Shaping a minibinder for a winged helix protein

A phenylalanine just past a run of glycines is the landmark of this site: a large aromatic ring beside a stretch of bare backbone. It belongs to our target, a winged helix DNA-binding domain-containing protein from Actinomycetota.

Target sequence: MNRQLSTRRLRASRLAAQLLTGKAPGDPVAAVTRVVALQAQAPGPARLAIRPRTRAVTADAVDRACADGRLVRTWAMRGTLHLLAAQDVRWVVGLLGPVFAKAGRRRREQLGLDDASCERAFAALQRVLRGGEPLVRADIVARLRDHGVAIDPKTQAPPHLLAYAANTGLICRGPDTEGAEPTYVLMDDHVPPVRPMAREEALAELARRYLAGHGPACAADFRAWSGLSSGEAKQAFAAIAEETATVTAAGEPMVALVDADLDPPGDERNPVRLLGHFDPFLLGYRDRRLALDSAHAKDVQAGGGFVRPTVVVAGRVMGTWSLRRAGKKAQAVVTPFSTLPRGSREGLQAQAADLARYLGHPVALAVAG

Starting minibinder, 73 residues: MFEKIHDFYKKNGDSPNWGEDFKKLIKEIAEENGESIEEIIMGFLFYIEKIKDDEEFNKLEEFMEKFIDFLSE

Folding the sequences together gives this model.
Amino acid sequence: MNRQLSTRRLRASRLAAQLLTGKAPGDPVAAVTRVVALQAQAPGPARLAIRPRTRAVTADAVDRACADGRLVRTWAMRGTLHLLAAQDVRWVVGLLGPVFAKAGRRRREQLGLDDASCERAFAALQRVLRGGEPLVRADIVARLRDHGVAIDPKTQAPPHLLAYAANTGLICRGPDTEGAEPTYVLMDDHVPPVRPMAREEALAELARRYLAGHGPACAADFRAWSGLSSGEAKQAFAAIAEETATVTAAGEPMVALVDADLDPPGDERNPVRLLGHFDPFLLGYRDRRLALDSAHAKDVQAGGGFVRPTVVVAGRVMGTWSLRRAGKKAQAVVTPFSTLPRGSREGLQAQAADLARYLGHPVALAVAG
Amino acid sequence: MFEKIHDFYKKNGDSPNWGEDFKKLIKEIAEENGESIEEIIMGFLFYIEKIKDDEEFNKLEEFMEKFIDFLSE
């Protein structure tokens, strides 16, 4: 069935798919699973993405999910760091890792990291990391030297070796140190084994999961989000064609899963959400114009795809926000682009109250300007 | 590496050329670590979340917001 969706209905459908409206799970793993992965250059953005997608989940519960290995940070979409549910790590890395490992081959060779050298380094890395102790990169390099593998720490060879090892599924990130320095662990020590998934099956699964958490969307949106080639994105969407229906939305053809809720209940008039850095509601699509007016693109996006925390009203970005601390409480400071829609103050107060619940301390609302 | 960034802020945060100097520092750290500028910025934002002094935290958040604005132009 080919349905026509208004722009407002498209925004509402995506909000519901992304768990930003409707009934939210009480489990941080379920929230991550819905959107497949959360971009997580540091733990902070992923934690702020989980809050609006859950009910009764606290920041401590997210930290525990990470500490006990139910959520894992490693390289995934677009070759960047993401937080994934543990059960998804191996098949996602198995699909995407080879793509980004191939893309990095020339740079590794320039750094003296040919295949034979990497094979020796990986064997040593396995020994160095055995037993689950998280190590920072400098300690890894020192221990590799003790095992006869000299990687020059004054070059970019160490980070490229570790990214390559992660792309092969050998390692993933461990908990950051108290100084916020990244650590690494063996994947086999921290991620349970799962049934292998063939590449064609993994492409189909990634597209299916993408549409469940991001749809309606098109293959170009999936390509931009995943970092796969045009051909791979088309193959993935073709593989699930019998599970999808065509919709016309915002004047463009898109697809949705046949069981997608394209008419989600309007429990909230103009739902208000405070989203963190790099939220998938923005990053999940080729361009952001559905949610973010081009007149305000610079207010939200800084060079290289940096995405600030946003105030979203009915699926439209209407401002930015930040958190300030004041003694035993915090303040959510909202900077609107212009006058917010009627009723937004009540929605912002609800978001500040939810931040307080999530963080475990009071959060006052302040609206600048 | 993030202590280096913090130290830069303490010494140079109000200097007339702070934005270009800070950008240069962040770029150098990113290259040294094989990461993007955005990855270093987000790591530093997480680093400052762990700062116990509220005034220092708020000042650093404000500085980083100014820097992110600087990068947009």
């Amino acid at each position: 069935m080919n349905r026509q969706l208004s722009t407002r209905r498209l925004r509402a459908s995506r909000l519901a798919a992304q768990l930003l409206t409707g009934k939210a799970p009480g489990d941080p793993v379920a929230a991550v699973t819905r959107v497949v992965a959360l971009q997580a250059q540091a733990p902070g953005p992923a934690r702020l993405a989980i809050r609006p997608r859950t009910r009764a989940v606290t920041a401590d519960a997210v930290d525990r999910a990470c500490a006990d290995g139910r959520l894992v940070r490693t390289w995934a979409m677009r070759g960047t760091l993401h937080l994934l549910a543990a059960q998804d790590v191996r098949w996602v890395v198995g699909l995407l890792g080879p793509v980004f490992a191939k893309a990095g081959r020339r740079r590794r060779e320039q750094l003296g990291l040919d295949d034979a050298s990497c094979e020796r380094a990986f064997a040593a890395l396995q020994r160095v990391l055995r037993g689950g102790e998280p190590l920072v990169r400098a300690d890894i390099v020192a221990r590799l030297r003790d095992h006869g593998v000299a990687i020059d720490p004054k070059t970019q060879a160490p980070p490229h070796l570790l990214a390559y090892a992660a792309n092969t599924g050998l390692i993933c990130r461990g908990p950051d140190t108290e100084g916020a320095e990244p650590t690494y662990v063996l994947m086999d020590d921290h991620v349970p084994p799962v049934r292998p998934m063939a590449r064609e099956e993994a492409l189909a699964e990634l597209a299916r999961r993408y549409l469940a958490g991001h749809g309606p969307a098109c293959a170009a949106d999936f390509r931009a989000w995943s970092g796969l080639s045009s051909g791979e994105a088309k193959q993935a969407f073709a593989a699930i064609a019998e599970e999808t229906a065509t919709v016309t939305a915002a004047g463009e053809p898109m697809v949705a899963l046949v069981d997608a809720d394209l008419d989600p209940p309007g429990d909230e008039r103009n739902p208000v959400r405070l989203l963190g850095h790099f939220d998938p509601f923005l990053l999940g699509y080729r361009d952001r114009r559905l949610a973010l007016d081009s007149a305000h693109a610079k207010d939200v996006q800084a060079g290289g795809g940096f995405v600030r925390p946003t105030v979203v009203v009915a699926g439209r970005v209407m401002g930015t926000w930040s958190l300030r601390r004041a003694g035993k409480k915090a303040q959510a400071v909202v900077t609107p682009f212009s006058t917010l829609p009627r009723g937004s103050r009540e929605g912002l107060q609800a978001q500040a109250a939810d931040l307080a619940r999530y963080l475990g301390h009071p959060v006052a609302l302040a609206v600048a300007g | 590496m993030f202590e280096k960034i913090h130290d830069f802020y303490k010494k140079n945060g109000d200097s007339p050329n702070w934005g270009e100097d800070f950008k240069k520092l962040i770029k150098e750290i990113a290259e040294e670590n094989g990461e993007s500028i955005e990855e270093i910025i987000m790591g530093f934002l997480f680093y400052i979340e762990k700062i116990k002094d509220d005034e220092e935290f708020n000042k650093l958040e404000e500085f980083m917001e100014k820097f992110i604005d600087f990068l947009s132009e």

That phenylalanine is target F306, and at the start binder E38, I41 and M42 of helix 3 and I68 of helix 4 lean against it. Helix 4 also forms salt bridges to target R308 and R325. All structures and outcomes here are computed predictions, not measurements, and only experiments could confirm them. Each design makes swaps in the best one so far, called the working design.

1. Q: What happens with E39Y in helix 3 and D53L in the following loop?
A: The design ranks worse. Binder E39 originally rests on target Q41, and binder D53 grazes target R325. The new complex cannot be modelled reliably, so losing acidic groups near these polar partners is only a possible cause. The starting sequence remains the working design.

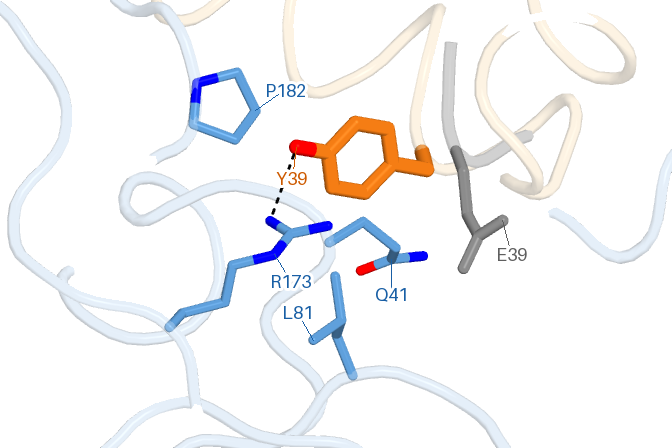
Binder swap E39Y near target Q41, L81, R173 and P182, with the old side chain gray, the new one orange and target residues blue. Only one of the repeated predictions is pictured each time, with dashes for its possible hydrogen bonds; the description keeps to bonds found in a majority of the models.

2. Q: How do N33F in helix 2 and M42F in helix 3 fare?
A: The pair is predicted to weaken binding and is dropped. Binder N33 hydrogen-bonds to target R137, while binder M42 nestles among target Q41, P45, H277, F278 and F306. No dependable arrangement emerges after the swaps. Phenylalanine's side chain cannot make that hydrogen bond, and it may be too bulky at position 42.

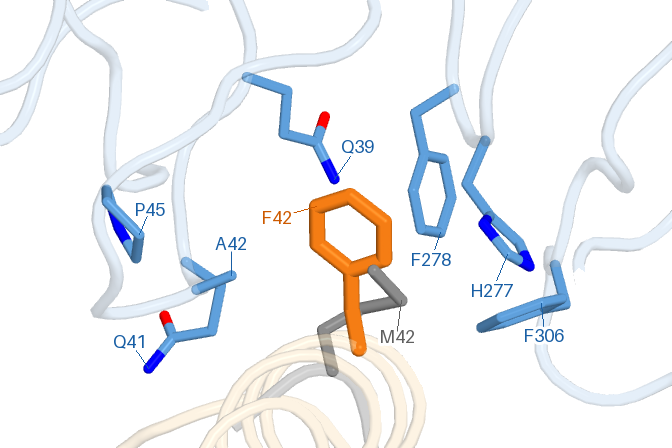
Binder swap M42F among target Q41, P45, H277, F278 and F306.

3. Q: What about F2I in helix 1 with D54L in helix 4?
A: This design ranks far worse and is discarded. Binder F2 lies on target A180, and binder D54 makes a salt bridge to target R325 and a hydrogen bond to the backbone of target G327. The altered binder's placement is uncertain. Leucine can supply neither polar interaction, a plausible cost, though F2I may share the blame.

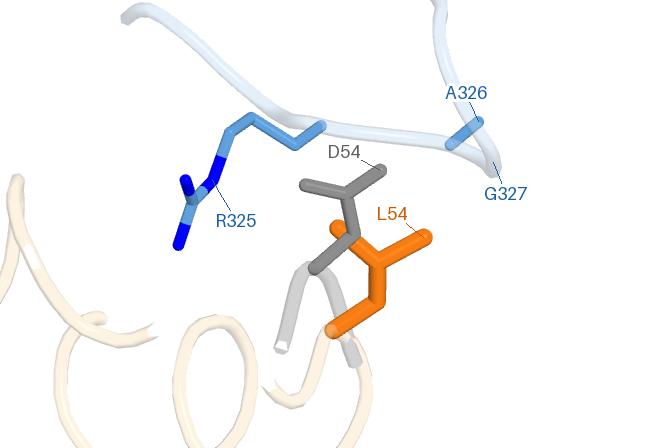
Binder swap D54L beside target R325, A326 and G327.

4. Q: What follows from G34L, in the loop before helix 3, and K50R in that helix?
A: These swaps are predicted to strengthen binding. Where glycine only skims target P159, leucine settles against target P159 and H160. Binder K50 hydrogen-bonds to the backbone of target T177; the longer arginine bonds to the backbone of target E178 and leans on that residue. Added buried surface at either position could explain the gain. Both enter the working design.

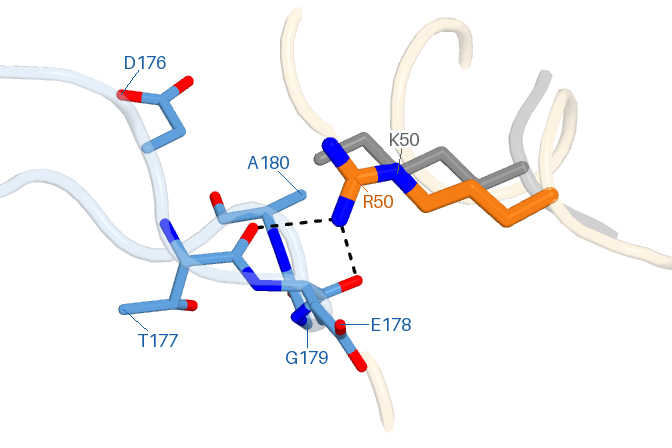
Binder swap K50R along the target loop from D176 to A180.

5. Q: Where do L45A in helix 3 and D69G in helix 4 take us?
A: To a design that ranks worse, so neither stays. Binder position 45 loses its light touch on target H277, and position 69 loses its salt bridge to target R308. Glycine may also loosen the helix. A new contact between binder F46 and target D176 apparently does not compensate.

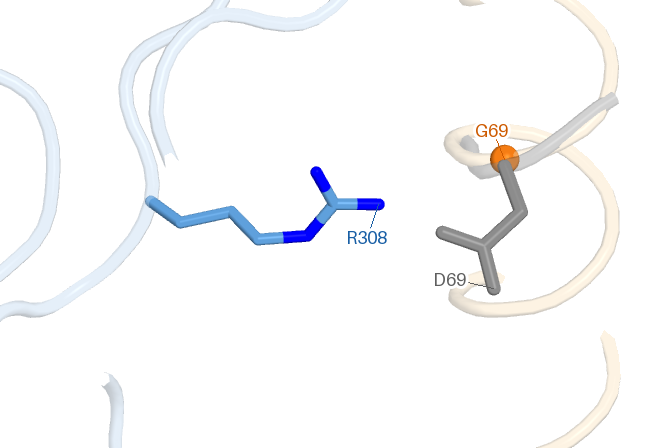
Binder swap D69G opposite target R308.

6. Q: What do E38N and E49F, both in helix 3, do?
A: They are predicted to diminish binding and are left behind. Binder N38 shifts a hydrogen bond from the backbone of target G305 to G304, keeping contact with target F306 and adding F278. Binder F49 retains the backbone hydrogen bond to target R325. Binder Y47 leaves target A180, which may matter, but the contacts offer no clear explanation.

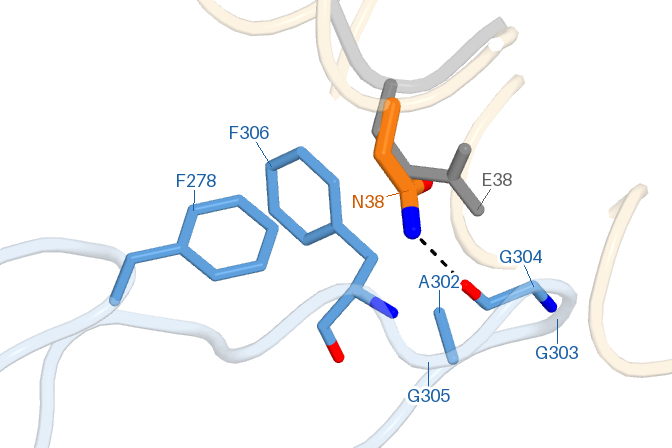
Binder swap E38N near target F278, G304, G305 and F306.

7. Q: And E32N in helix 2 with E49V in helix 3?
A: The result ranks worse, and the working design stands. Binder E32 only brushes target R137 and P159, whereas asparagine hydrogen-bonds to target Q156 and, through its own backbone, to R137. Binder V49 keeps the backbone bond to target R325, and binder F46 reaches target G44. These gains do not explain the decline. As in design 6, removing negative charge near target R325 might.

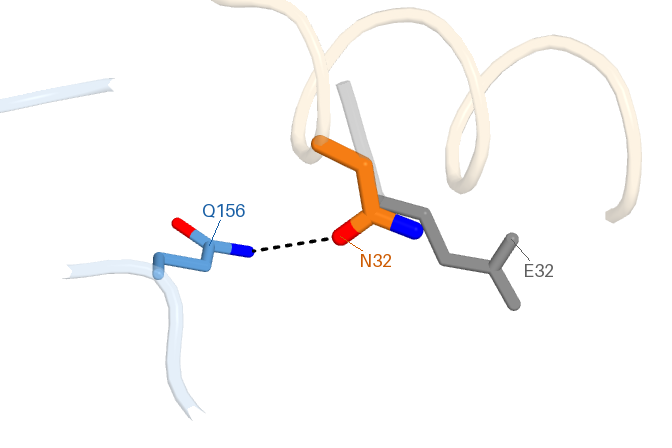
Binder swap E32N beside target Q156.

8. Q: How does helix 3 take to E38G and F46N?
A: The combination is predicted to boost binding. Binder G38 gives up glutamate's contacts with target G305 and F306 for a hydrogen bond between its own backbone and that of target G304. Binder I37 now meets target G304, and binder L45 meets target F306. Binder N46 keeps target A42 but releases P43. Removing the glutamate side chain may let the helix approach the target's glycines, although F46N could contribute too. Both carry forward.

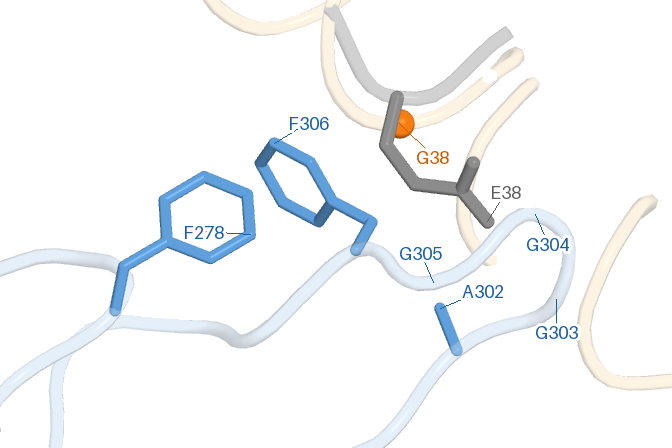
Binder swap E38G near target F278 and the stretch from A302 to F306.

9. Q: What comes of E62D and L71Q in helix 4?
A: The design ranks worse and is set aside. Binder D62 turns a faint contact with target R324 into a salt bridge, and binder Q71 sits on target G303 as leucine does. The contacts leave the result unexplained, though glutamine may be costlier to bury.

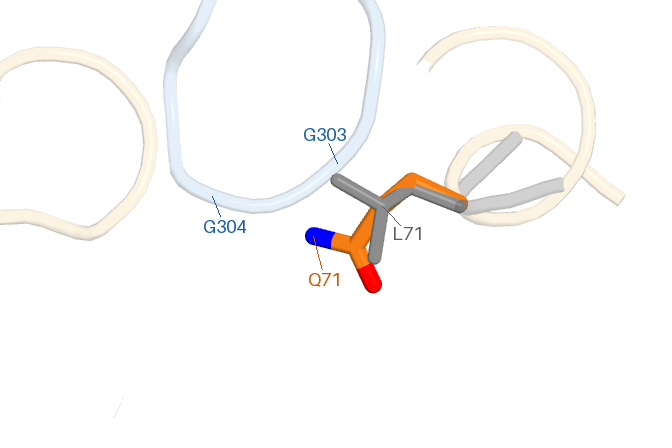
Binder swap L71Q next to target G303 and G304.

10. Q: What is the effect of N33E in helix 2 and E35S in the adjoining loop?
A: The design ranks about the same. Binder position 33 exchanges a hydrogen bond with target R137 for a salt bridge. Binder S35 still hydrogen-bonds to target Q41 but no longer lies against it. A gain and a loss may cancel, or both may be minor. Neither swap is kept.

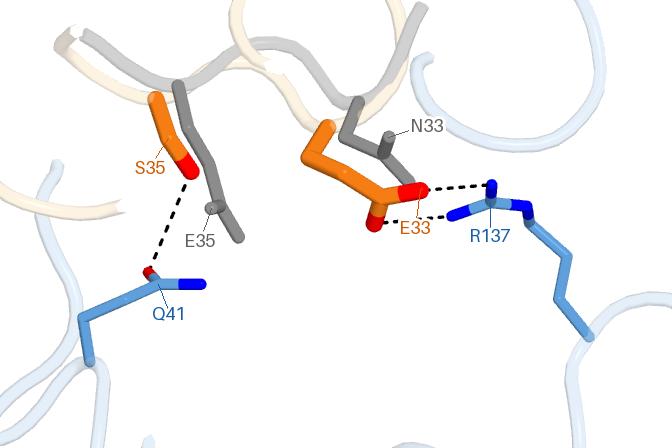
Binder swaps E35S and N33E with target Q41 and R137.

11. Q: Suppose we combine G38E in helix 3 with D69E in helix 4?
A: This is predicted to weaken binding greatly, so the working design is unchanged. Binder E38 touches target F278, G305 and F306, but the backbone bond to target G304 disappears. Binder I37, L45 and L71 lose their contacts along that stretch, as though glutamate props the surfaces apart. Binder E69 also loses the salt bridge to target R308 despite keeping its charge, so side-chain length may matter there.

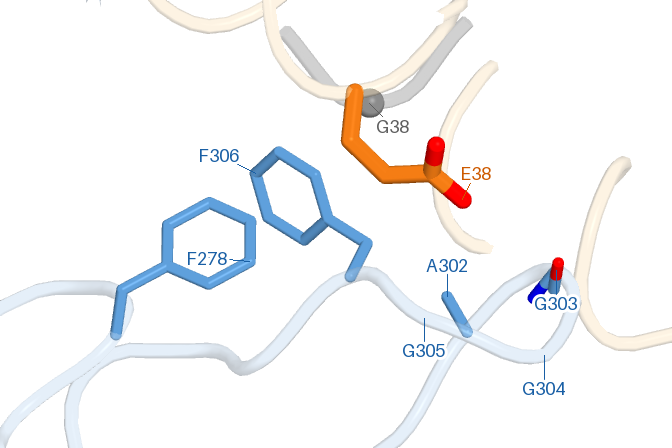
Binder swap G38E facing target F278, G304, G305 and F306.

12. Q: How do M42L in helix 3 and E61F in helix 4 compare with the working design?
A: They rank better and are adopted. Binder L42 keeps methionine's partners, target P45, H277, F278 and F306. Binder E61 scarcely reaches target L323 and R324, while phenylalanine lies against S322 and R324. Binder N46 also gains target P45, and binder E49 forms a salt bridge with target R325. The ring covering this strand may help, as may leucine's lower flexibility.

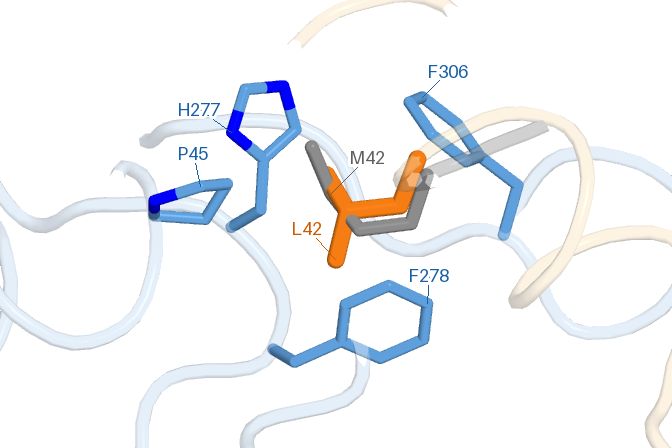
Binder swap M42L amid target P45, H277, F278 and F306.

13. Q: What do F2Y in helix 1 and F57Y in helix 4 bring?
A: They are predicted to strengthen binding and join the working design. Binder Y2 rests on target A180 as before. Binder Y57 stays against target R325 and adds a hydrogen bond to its backbone. That bond may outweigh the losses: binder Y47 leaves target G179, binder E49 loses its salt bridge, and binder D54 sits less snugly on target R325.

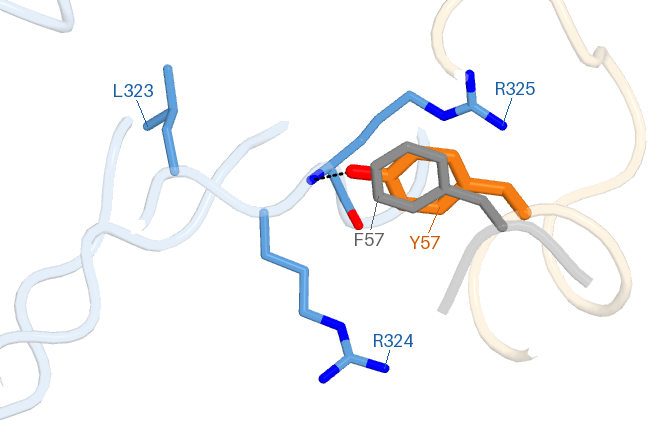
Binder swap F57Y alongside target L323, R324 and R325.

Design 13 is the best overall. It carries F2Y, G34L, E38G, M42L, F46N, K50R, F57Y and E61F, ranks far better than the start, and has a confidently predicted interface.

Final sequence: MYEKIHDFYKKNGDSPNWGEDFKKLIKEIAEENLESIGEIILGFLNYIERIKDDEEYNKLFEFMEKFIDFLSE

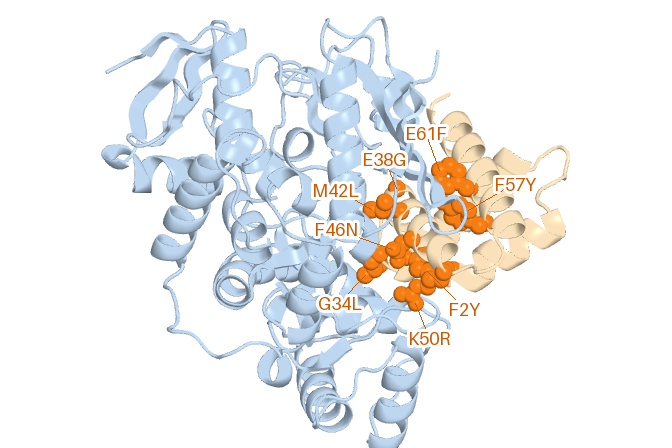
The final complex, with the target pale blue, the binder pale orange and side chains that differ from the start as orange spheres.

So what does this target want? Because the swaps come in pairs, each single-position lesson is an inference. The predictions favor aliphatic side chains at binder positions 41, 42, 45 and 68 around target F306, with glycine at binder position 38 against target G304. They favor leucine at binder position 34 on target P159 and H160, and arginine at position 50 bonding to the backbone of target T177 and E178. Along helix 4, they favor aromatic Y57 and F61 against target R325 and R324, with aspartates at binder positions 54 and 69 pairing with target R325 and R308. They disfavor designs that crowd the target's glycine stretch, disturb those aspartate salt bridges, or replace binder E39, E49 or D53 with hydrophobic or aromatic side chains.